Substitutions in a nanobody against a Methanobacterium HisA/HisF family protein

The site on this HisA/HisF family protein from Methanobacterium mixes several kinds of chemistry in a small area. Aliphatic side chains lie among lysines and carboxylates, and the loops between its helices and strands expose backbone groups. A binder has to cover the nonpolar surface without stranding the polar groups away from water. All structures and binding outcomes here come from computational prediction, and none has been measured.

Target sequence: MIIPVLDLKKGEAVSGKSGMRETYKPLKTVFHDSSDPVAITQALKDEGYKRIYIADLDAINGSGSNLQIAGEINNILPVMLDSGVNSFKGIEKILDTVNKVIIATETIKSLDDLDVIFSQSLKQDLIMSVDVKNGHILGKYIKANFNEVLKKIQKIKPLEVILLDISRVGTVKGFDHALIDSFNVIDSELILGGGITAEDVKELNVLGIENFLVGTALHKGIINHY

Starting nanobody: EVQLVESGGGLVQAGDSLRLSCTASGRSVSSYLMAWFRQAPGKEREFVSVINLSLDLTDYADSVRGRFSISADSAKNTVYLQMNSLKPEDTAVYYCAVVEGYGGRKPRLAKYVSHWGQGTQVTVSS

Predicted complex (target, then binder):
């Protein structure tokens, strides 16, 4: 399944390059003649997409919120939202508005906080994201290796895990298949993101990877609905 | 090209321990995902345990968790399954496997097995 990606900043869909988020511009997409995220989502639904990934860049950076717009999008397609939340109280507020909340290694305060968050929430309401930059776990507050994160995943048993290569977000450089080898022991549905190509989708489907976050390649019309 | 030879099966009593071995040839066990499966009489082949040796990470079916332990010796190109507190329900042919895919959920992991061993019989009497 191809899961469309929209990044939101100041109420509009935006695009940027390889983790350089301060250079974002209004999104140009083959699906709609503007950067209006609600209109783009409606066009994506009309094309047969079933889910949507939203990054609230203002919330992640602490400069604002696009939660109301994410809620309008959620009325069209089920939203999985990354807004940088790292506590149960923050998650509870968001679940009134969107379908699923993403808990990312980039913004969680400790690996042990994952135990608390997942014990206090329904597993179907949460997605864990493992954010990777230049081959290493990305975290504002945590310094963890793959082994430590994977052991936490094996303990918590989330239903879905995003493996997101931040170094390749906003590109079409392809996914780093070596990253997947570390995740072949977990019992979660793996969702891959960062630089996804049509070749990746074809090759990784053969290996049992069924779900992909696709931004740049989708909006450029390079990857179609599967 | 890749051959897997299991050994160490046999007849034991409930509560006993048994250690299975799987020796690989043609490929290093440290380069792949290695797994154990079992097939009881009249049942489908089911997942037992998996190891990623390079990361020293393991996983188990719920039915064996806490009783079975998977390990490997890369110098001997061998994977082990230590089976403790054996029950009659553990009676099966045990298969070593090389997995060359992700598989997602463990029930689907057998679909991505590229090489199977011949199997070794384990029989647990009450």
């Amino acid at each position: 399944m191809i899961i469309p990606v929209l990044d939101l900043k100041k109420g509009e869909a935006v695009s940027g390059k390889s983790g350089m988020r301060e250079t974002y511009k209004p999104l140009k997409t083959v699906f709609h003649d503007s950067s209006d995220p609600v209109a783009i989502t409606q066009a994506l639904k009309d094309e047969g997409y079933k889910r949507i990934y939203i990054a609230d860049l203002d919330a992640i950076n602490g400069s604002g919120s696009n939660l109301q717009i994410a809620g309008e999008i959620n009325n069209i397609l089920p939203v999985m939202l990354d807004s940088g939340v790292n506590s149960f109280k923050g998650i509870e507020k968001i679940l009134d508005t969107v379908n699923k909340v993403i808990i990312a290694t980039e913004t969680i305060k400790s690996l042990d906080d994952l135990d608390v968050i997942f014990s206090q929430s329904l597993k179907q309401d949460l997605i864990m994201s493992v954010d990777v930059k230049n081959g290493h776990i990305l975290g504002k507050y945590i310094k963890a290796n793959f082994n430590e994160v994977l052991k936490k995943i094996q303990k918590i048993k989330p239903l879905e895990v995003i493996l997101l290569d931040i170094s390749r977000v906003g590109t079409v450089k392809g996914f780093d298949h070596a990253l997947i080898d570390s995740f072949n022991v977990i019992d979660s549905e793996l969702i891959l993101g960062g630089g996804i190509t049509a070749e990746d989708v074809k090759e990784l489907n053969v290996l049992g990877i069924e779900n992909f976050l696709v931004g740049t390649a989708l909006h450029k019309g390079i990857i179609n609905h599967y | 090209e890749v051959q897997l030879v299991e050994s160490g099966g046999g007849l034991v009593q409930a509560g006993d321990s048994l250690r299975l071995s799987c020796t690989a040839s043609g490929r290093s066990v440290s380069s792949y995902l290695m797994a154990w499966f079992r097939q009881a009489p009249g049942k489908e082949r089911e997942f037992v345990s998996v190891i990623n040796l390079s990361l020293d990470l393991t996983d188990y079916a719920d039915s064996v968790r806490g009783r079975f332990s998977i390990s490997a010796d890369s110098a001997k190109n061998t994977v082990y399954l230590q089976m403790n507190s054996l029950k009659p329900e553990d009676t099966a042919v045990y298969y070593c496997a090389v997995v060359e895919g992700y598989g997602g959920r463990k029930p689907r992991l057998a679909k991505y097995v590229s090489h199977w061993g011949q199997g070794t019989q384990v029989t647990v009497s009450s």

Numbering runs sequentially along each chain and follows no antibody scheme. In the starting model, the nanobody's CDR2 meets target residues from N147 to Q154 and from D181 to V185, while CDR3 lies across F183 to L190 and L207 to E210. Each mutant is made from and compared with the baseline, the best design up to that point.

Y112W, in CDR3, is predicted to bind far more weakly. The tyrosine rests against target L207 and G208, where a helix gives way to a loop, whereas the tryptophan mutant cannot be placed reliably. The larger indole may not fit this spot. The starting design remains the baseline.

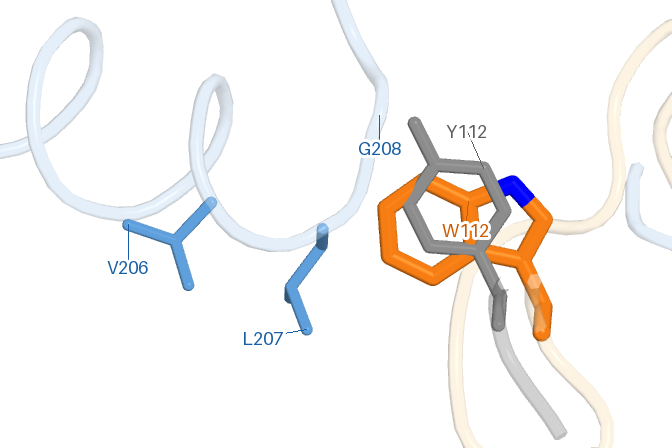
Y112W beside target V206, L207 and G208, with the old side chain gray, the new one orange and target residues blue. Throughout, dashed lines are the polar contacts of just the one model drawn; some don't hold up in repeat predictions, and the text doesn't count them.

Y102R+G104V, both in CDR3, is predicted to impair binding. Binder Y102 contacts target F183, N184, I186, L190 and I209, and hydrogen bonds to the backbone of S188 and L207. Binder G104 only grazes target I186 to S188. The mutant has no dependable pose. A charge among nonpolar residues could be responsible, as could a branched side chain in place of glycine.

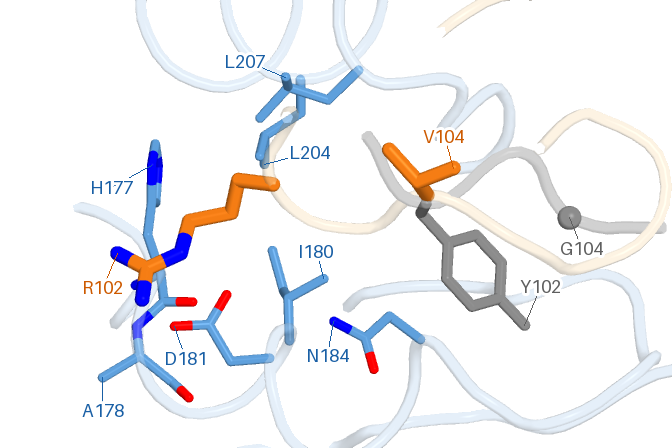
Y102R+G104V overlaid on the baseline pose, near target I180, D181, N184 and L207.

With R105F in CDR3, the modelled interaction gets weaker. The arginine forms a salt bridge with target D187 and lies along S188 and E189. The phenylalanine's placement is uncertain, but a bulky aromatic ring is plausibly a poor match for this acidic stretch.

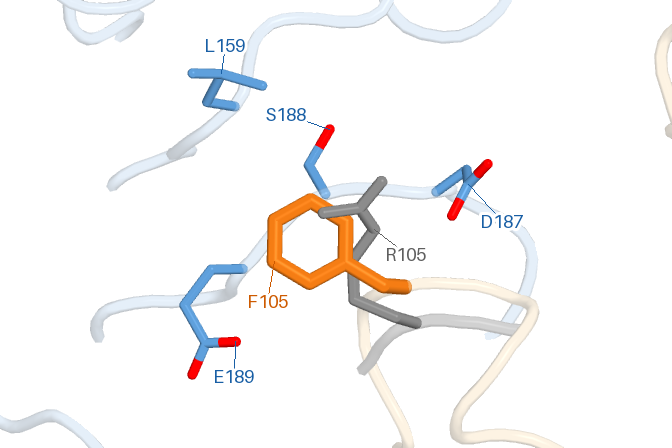
R105F beside target D187, S188 and E189.

L57K, in CDR2, is predicted to bind much worse. The leucine sits against target L150, K151 and V185, and with lysine no convincing complex emerges. A likely reason is that the substitution brings a positive charge onto a nonpolar patch, next to the target's own K151.

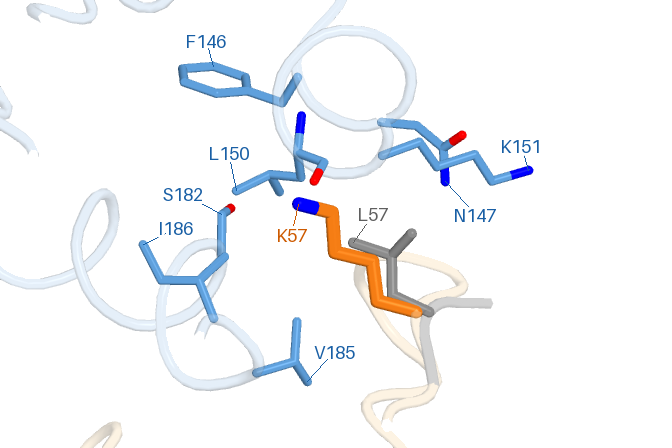
L57K overlaid on the baseline pose, among target N147, L150, K151 and V185.

T58A+K106Y is predicted to bind far more tightly. In CDR2, position 58 hydrogen bonds to target Q154 through its backbone, and alanine preserves that bond. In CDR3, Y106 keeps the lysine's packing and backbone hydrogen bond with target D187. It also lies against V185 and I186 and hydrogen bonds to their backbone.

Elsewhere, binder L57 reaches target N147, binder D59 meets Q154 and framework D62 pairs with K157, while binder R108 loses its salt bridge to E210. The tyrosine's ring and hydrophilic tip seem well suited to a loop offering both aliphatic surface and free backbone, although neither substitution is tested alone. Both enter the baseline.

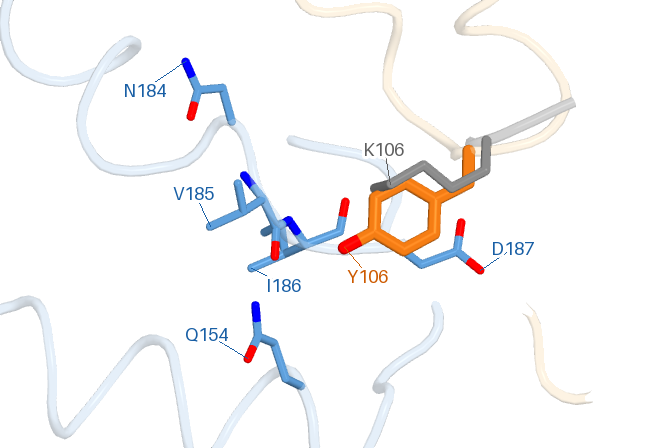
K106Y beside target V185, I186 and D187.

Y102H is far inferior to this baseline by the score. The tyrosine here touches target N184, L190 and I209 and retains its hydrogen bonds to the S188 and L207 backbone. The histidine mutant finds no reliable pose. Its smaller, more polar ring probably cannot both cover the nonpolar residues and reach S188.

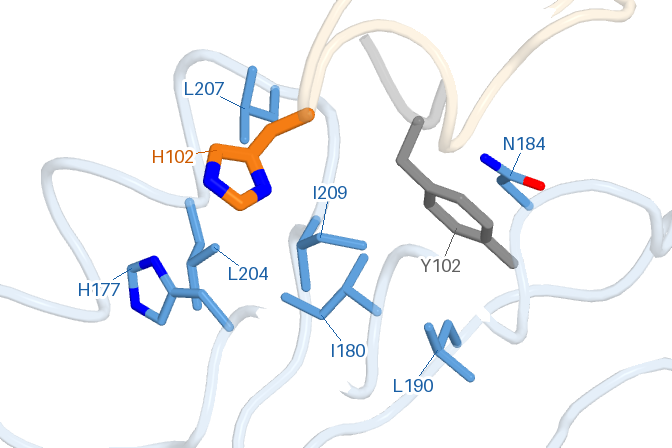
Y102H overlaid on the baseline pose, near target N184, L190, L207 and I209.

For E100D+Y102Q, the modelled interaction gets much weaker. Binder E100, in CDR3, makes only a glancing contact with target L207, so the more obvious loss is the Y102 ring against L190 and I209. Glutamine can hydrogen bond but offers little flat nonpolar surface. With the mutant's placement unresolved, an effect of the shorter acid remains possible.

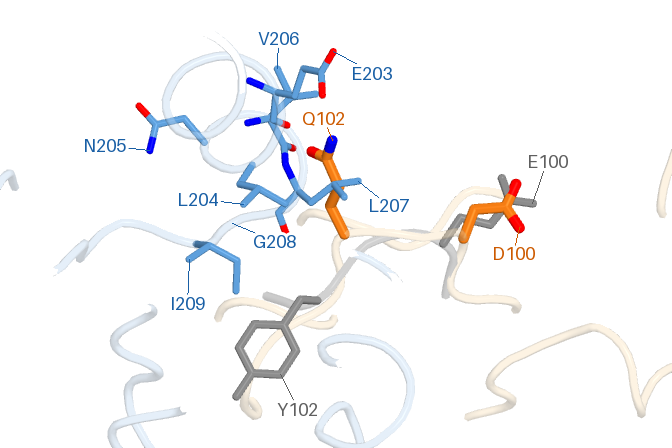
E100D+Y102Q overlaid on the baseline pose, along target E203 to I209.

Y102H+R105L is predicted to impair binding severely. It replaces both the tyrosine lying on target L190 and I209 and the arginine paired with D187, and no trustworthy pose results. Y102H alone already causes a large loss, so this mutant says little about leucine at 105.

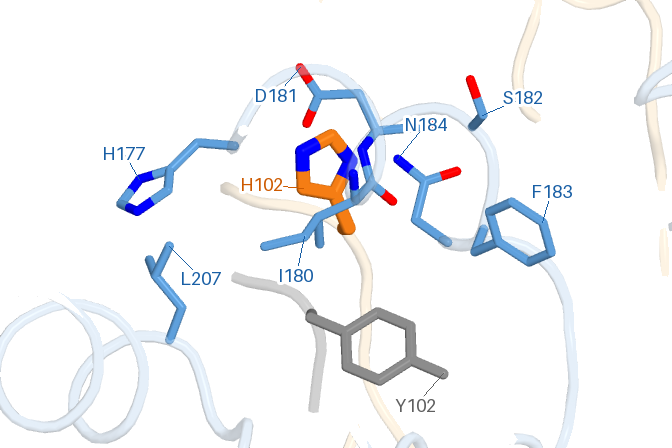
Y102H from Y102H+R105L, overlaid on the baseline pose near target I180, F183, N184 and L207.

Y102H+G103A is predicted to bind far worse. Binder G103 lightly brushes target L207 and G208, where an added methyl group might crowd the loop, but the mutant is too uncertainly placed to tell. Alanine evidently does not make up for the histidine next to it.

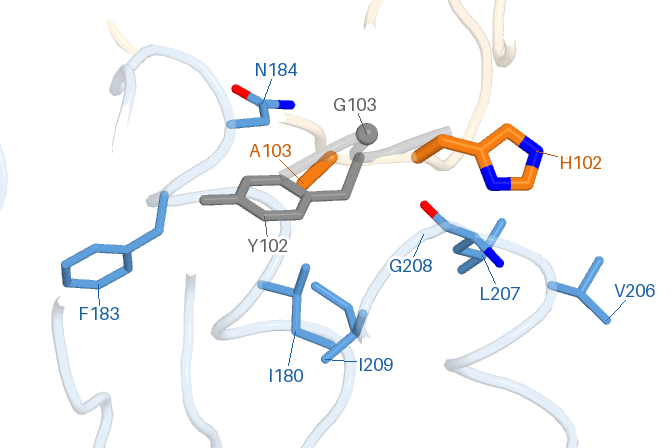
Y102H+G103A overlaid on the baseline pose, near target N184, L207, G208 and I209.

Y106N+Y112R makes the modelled interaction far weaker. Two aromatic contacts go at once, one with target V185 to D187 and the other with L207 and G208, and the nanobody has no well-defined pose. Asparagine may be too short to cover the first patch, and arginine too polar for the second. Their separate costs are unknown.

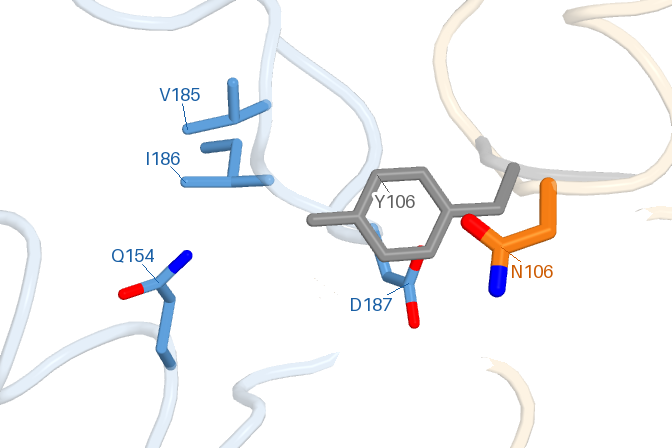
Y106N beside target Q154, V185, I186 and D187.

Y106H+R108F is predicted to bind more weakly. Histidine keeps the contacts with target D187 and a hydrogen bond to the V185 backbone, but loses the bond to I186 and the packing against V185 and I186. At CDR3 position 108, the salt bridge with target E189 disappears and phenylalanine finds no lasting partner. Either loss could account for the result.

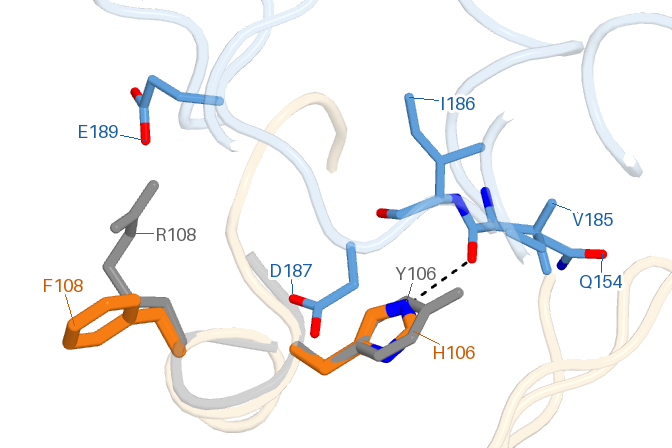
Y106H+R108F with target V185, I186, D187 and E189.

By the score, A58P+G103S is greatly inferior. Binder A58 hydrogen bonds through its backbone to target Q154, and proline, which lacks an amide hydrogen and restricts the chain, could disrupt that arrangement. Serine adds a side chain where G103 skims target L207 and G208. Without a reliable mutant pose, both explanations are conjecture.

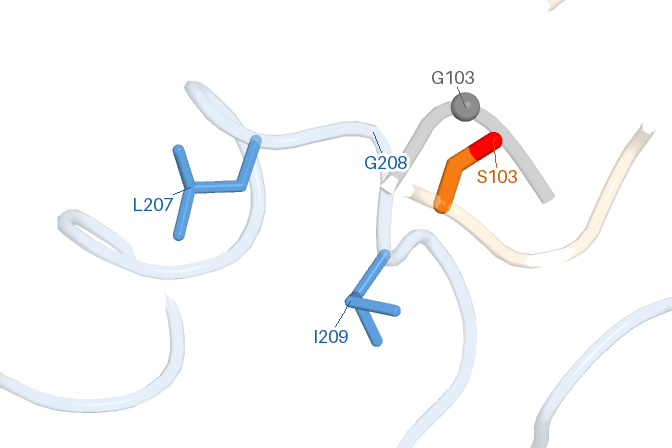
G103S overlaid on the baseline pose, beside target L207, G208 and I209.

L57R+G104F is predicted to bind much more weakly. Binder L57 nestles among target N147, L150, K151 and V185, while G104 passes close to I186, S188, E189 and G208. The mutant cannot be positioned with confidence. Arginine may repeat the charge mismatch suggested by L57K, and phenylalanine may lack room at 104. The baseline still carries only T58A+K106Y.

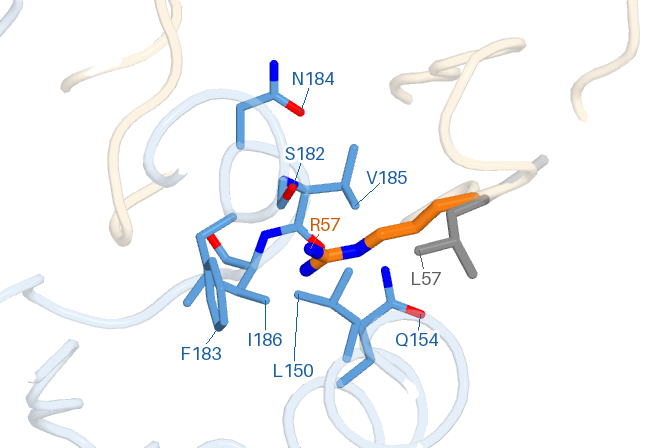
L57R overlaid on the baseline pose, near target L150, Q154 and V185.

R105P+Y112F is predicted to improve binding. Proline gives up the salt bridge to target D187 and touches only S188. Phenylalanine keeps the tyrosine's contacts with target L207 and G208, suggesting that the hydroxyl is dispensable. Target K157 also switches its salt bridge from binder D62 to D59. These contacts do not readily explain the gain. Proline may steady CDR3 in a useful shape, but its effect is not isolated. Both substitutions are carried forward.

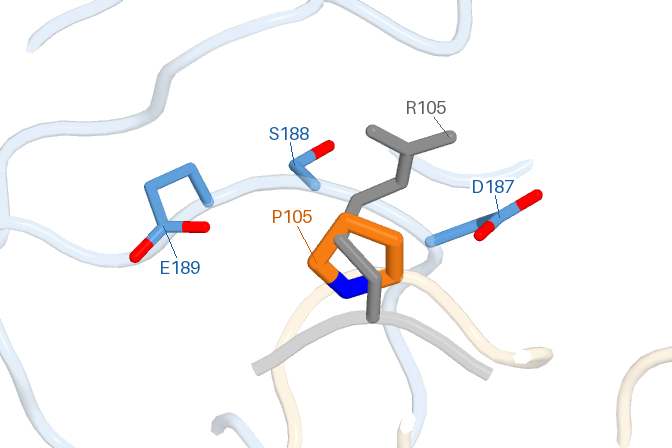
R105P beside target D187, S188 and E189.

D59S+F112L is predicted to bind far worse. In CDR2, serine trades the aspartate's salt bridge with target K157 and packing against Q154 for hydrogen bonds to Q154 and the V185 backbone, and binder D62 takes over K157. Leucine still touches target L207 and G208. Binder P105 gains contact with E189, while Y106 loses its packing against V185. So large a drop is hard to read from these shifts, though leucine may cover the surface less well than a flat ring. Neither substitution is kept.

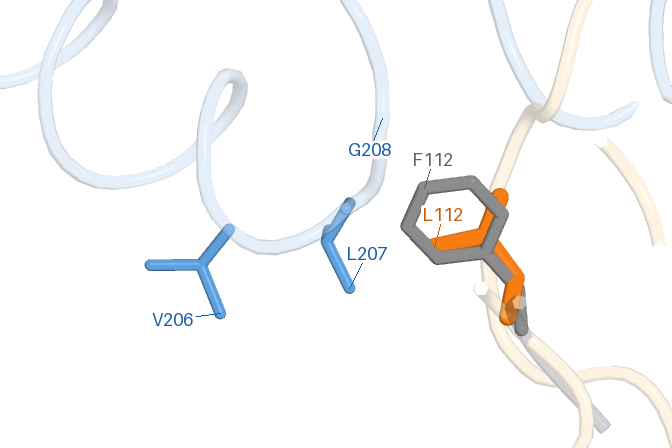
F112L beside target V206, L207 and G208.

With G101P in CDR3, the modelled interaction gets stronger. Glycine scarcely meets target L207, and proline makes only faint contact with D181 and L207. Around it, binder Y102 gains contact with target G208 and loses one with I180, and binder P105 reaches E189. Target K157 pairs with binder D62 in place of D59, and CDR1 residue L33 leaves target N184. Since proline adds so little direct contact, the benefit probably comes from restricting the loop's shape. G101P joins the baseline.

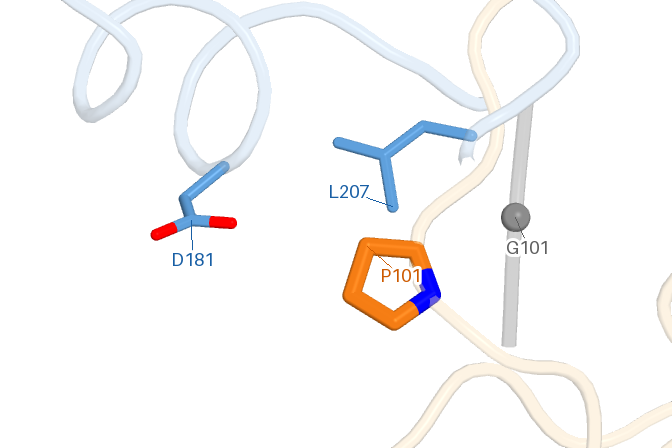
G101P near target D181 and L207.

The best design overall is T58A+G101P+R105P+K106Y+Y112F. It is predicted to bind far better than the starting nanobody, and its interface is modelled with confidence.

Final sequence: EVQLVESGGGLVQAGDSLRLSCTASGRSVSSYLMAWFRQAPGKEREFVSVINLSLDLADYADSVRGRFSISADSAKNTVYLQMNSLKPEDTAVYYCAVVEPYGGPYPRLAKFVSHWGQGTQVTVSS

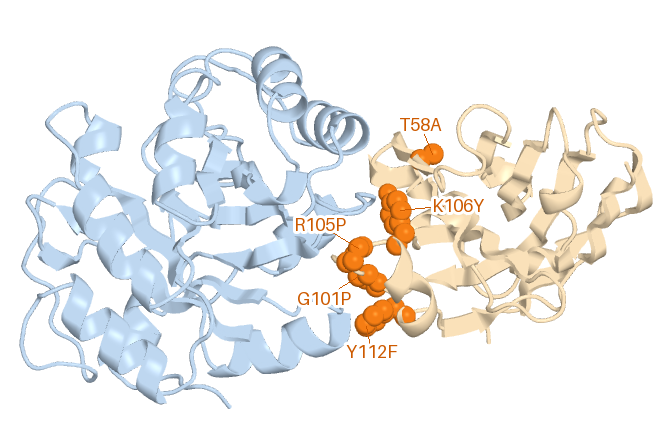
The final complex, with the target pale blue, the binder pale orange and side chains that differ from the start as orange spheres.

For this target, the predictions favor aromatic side chains at three CDR3 positions. Tyrosine at 106 covers target V185 to D187 and hydrogen bonds to that loop's backbone. At 112, a single six-membered ring suits target L207 and G208, while tryptophan and the mutants containing leucine or arginine fare badly. Position 102 is best left as tyrosine, since every mutant replacing it is predicted to bind worse. Its only steady contact in the final model is with target G208, so the reason for that preference remains uncertain.

Between these rings, the predictions favor proline at 101 and, together with F112, proline at 105, where the salt bridge to target D187 is not required. Glycine is the cautious choice at 103 and 104, although both are only ever changed alongside other positions. In CDR2, the favored arrangement has L57 against target L150, K151 and V185, and a backbone at 58 free to hydrogen bond with Q154. Complementary charges complete the interface, with binder R108 facing target E189 and E210, and binder D59 or D62 facing K157. The predictions argue against a positive charge at 57, a bulky aromatic at 105, and smaller polar replacements for the tyrosines at 102 and 106.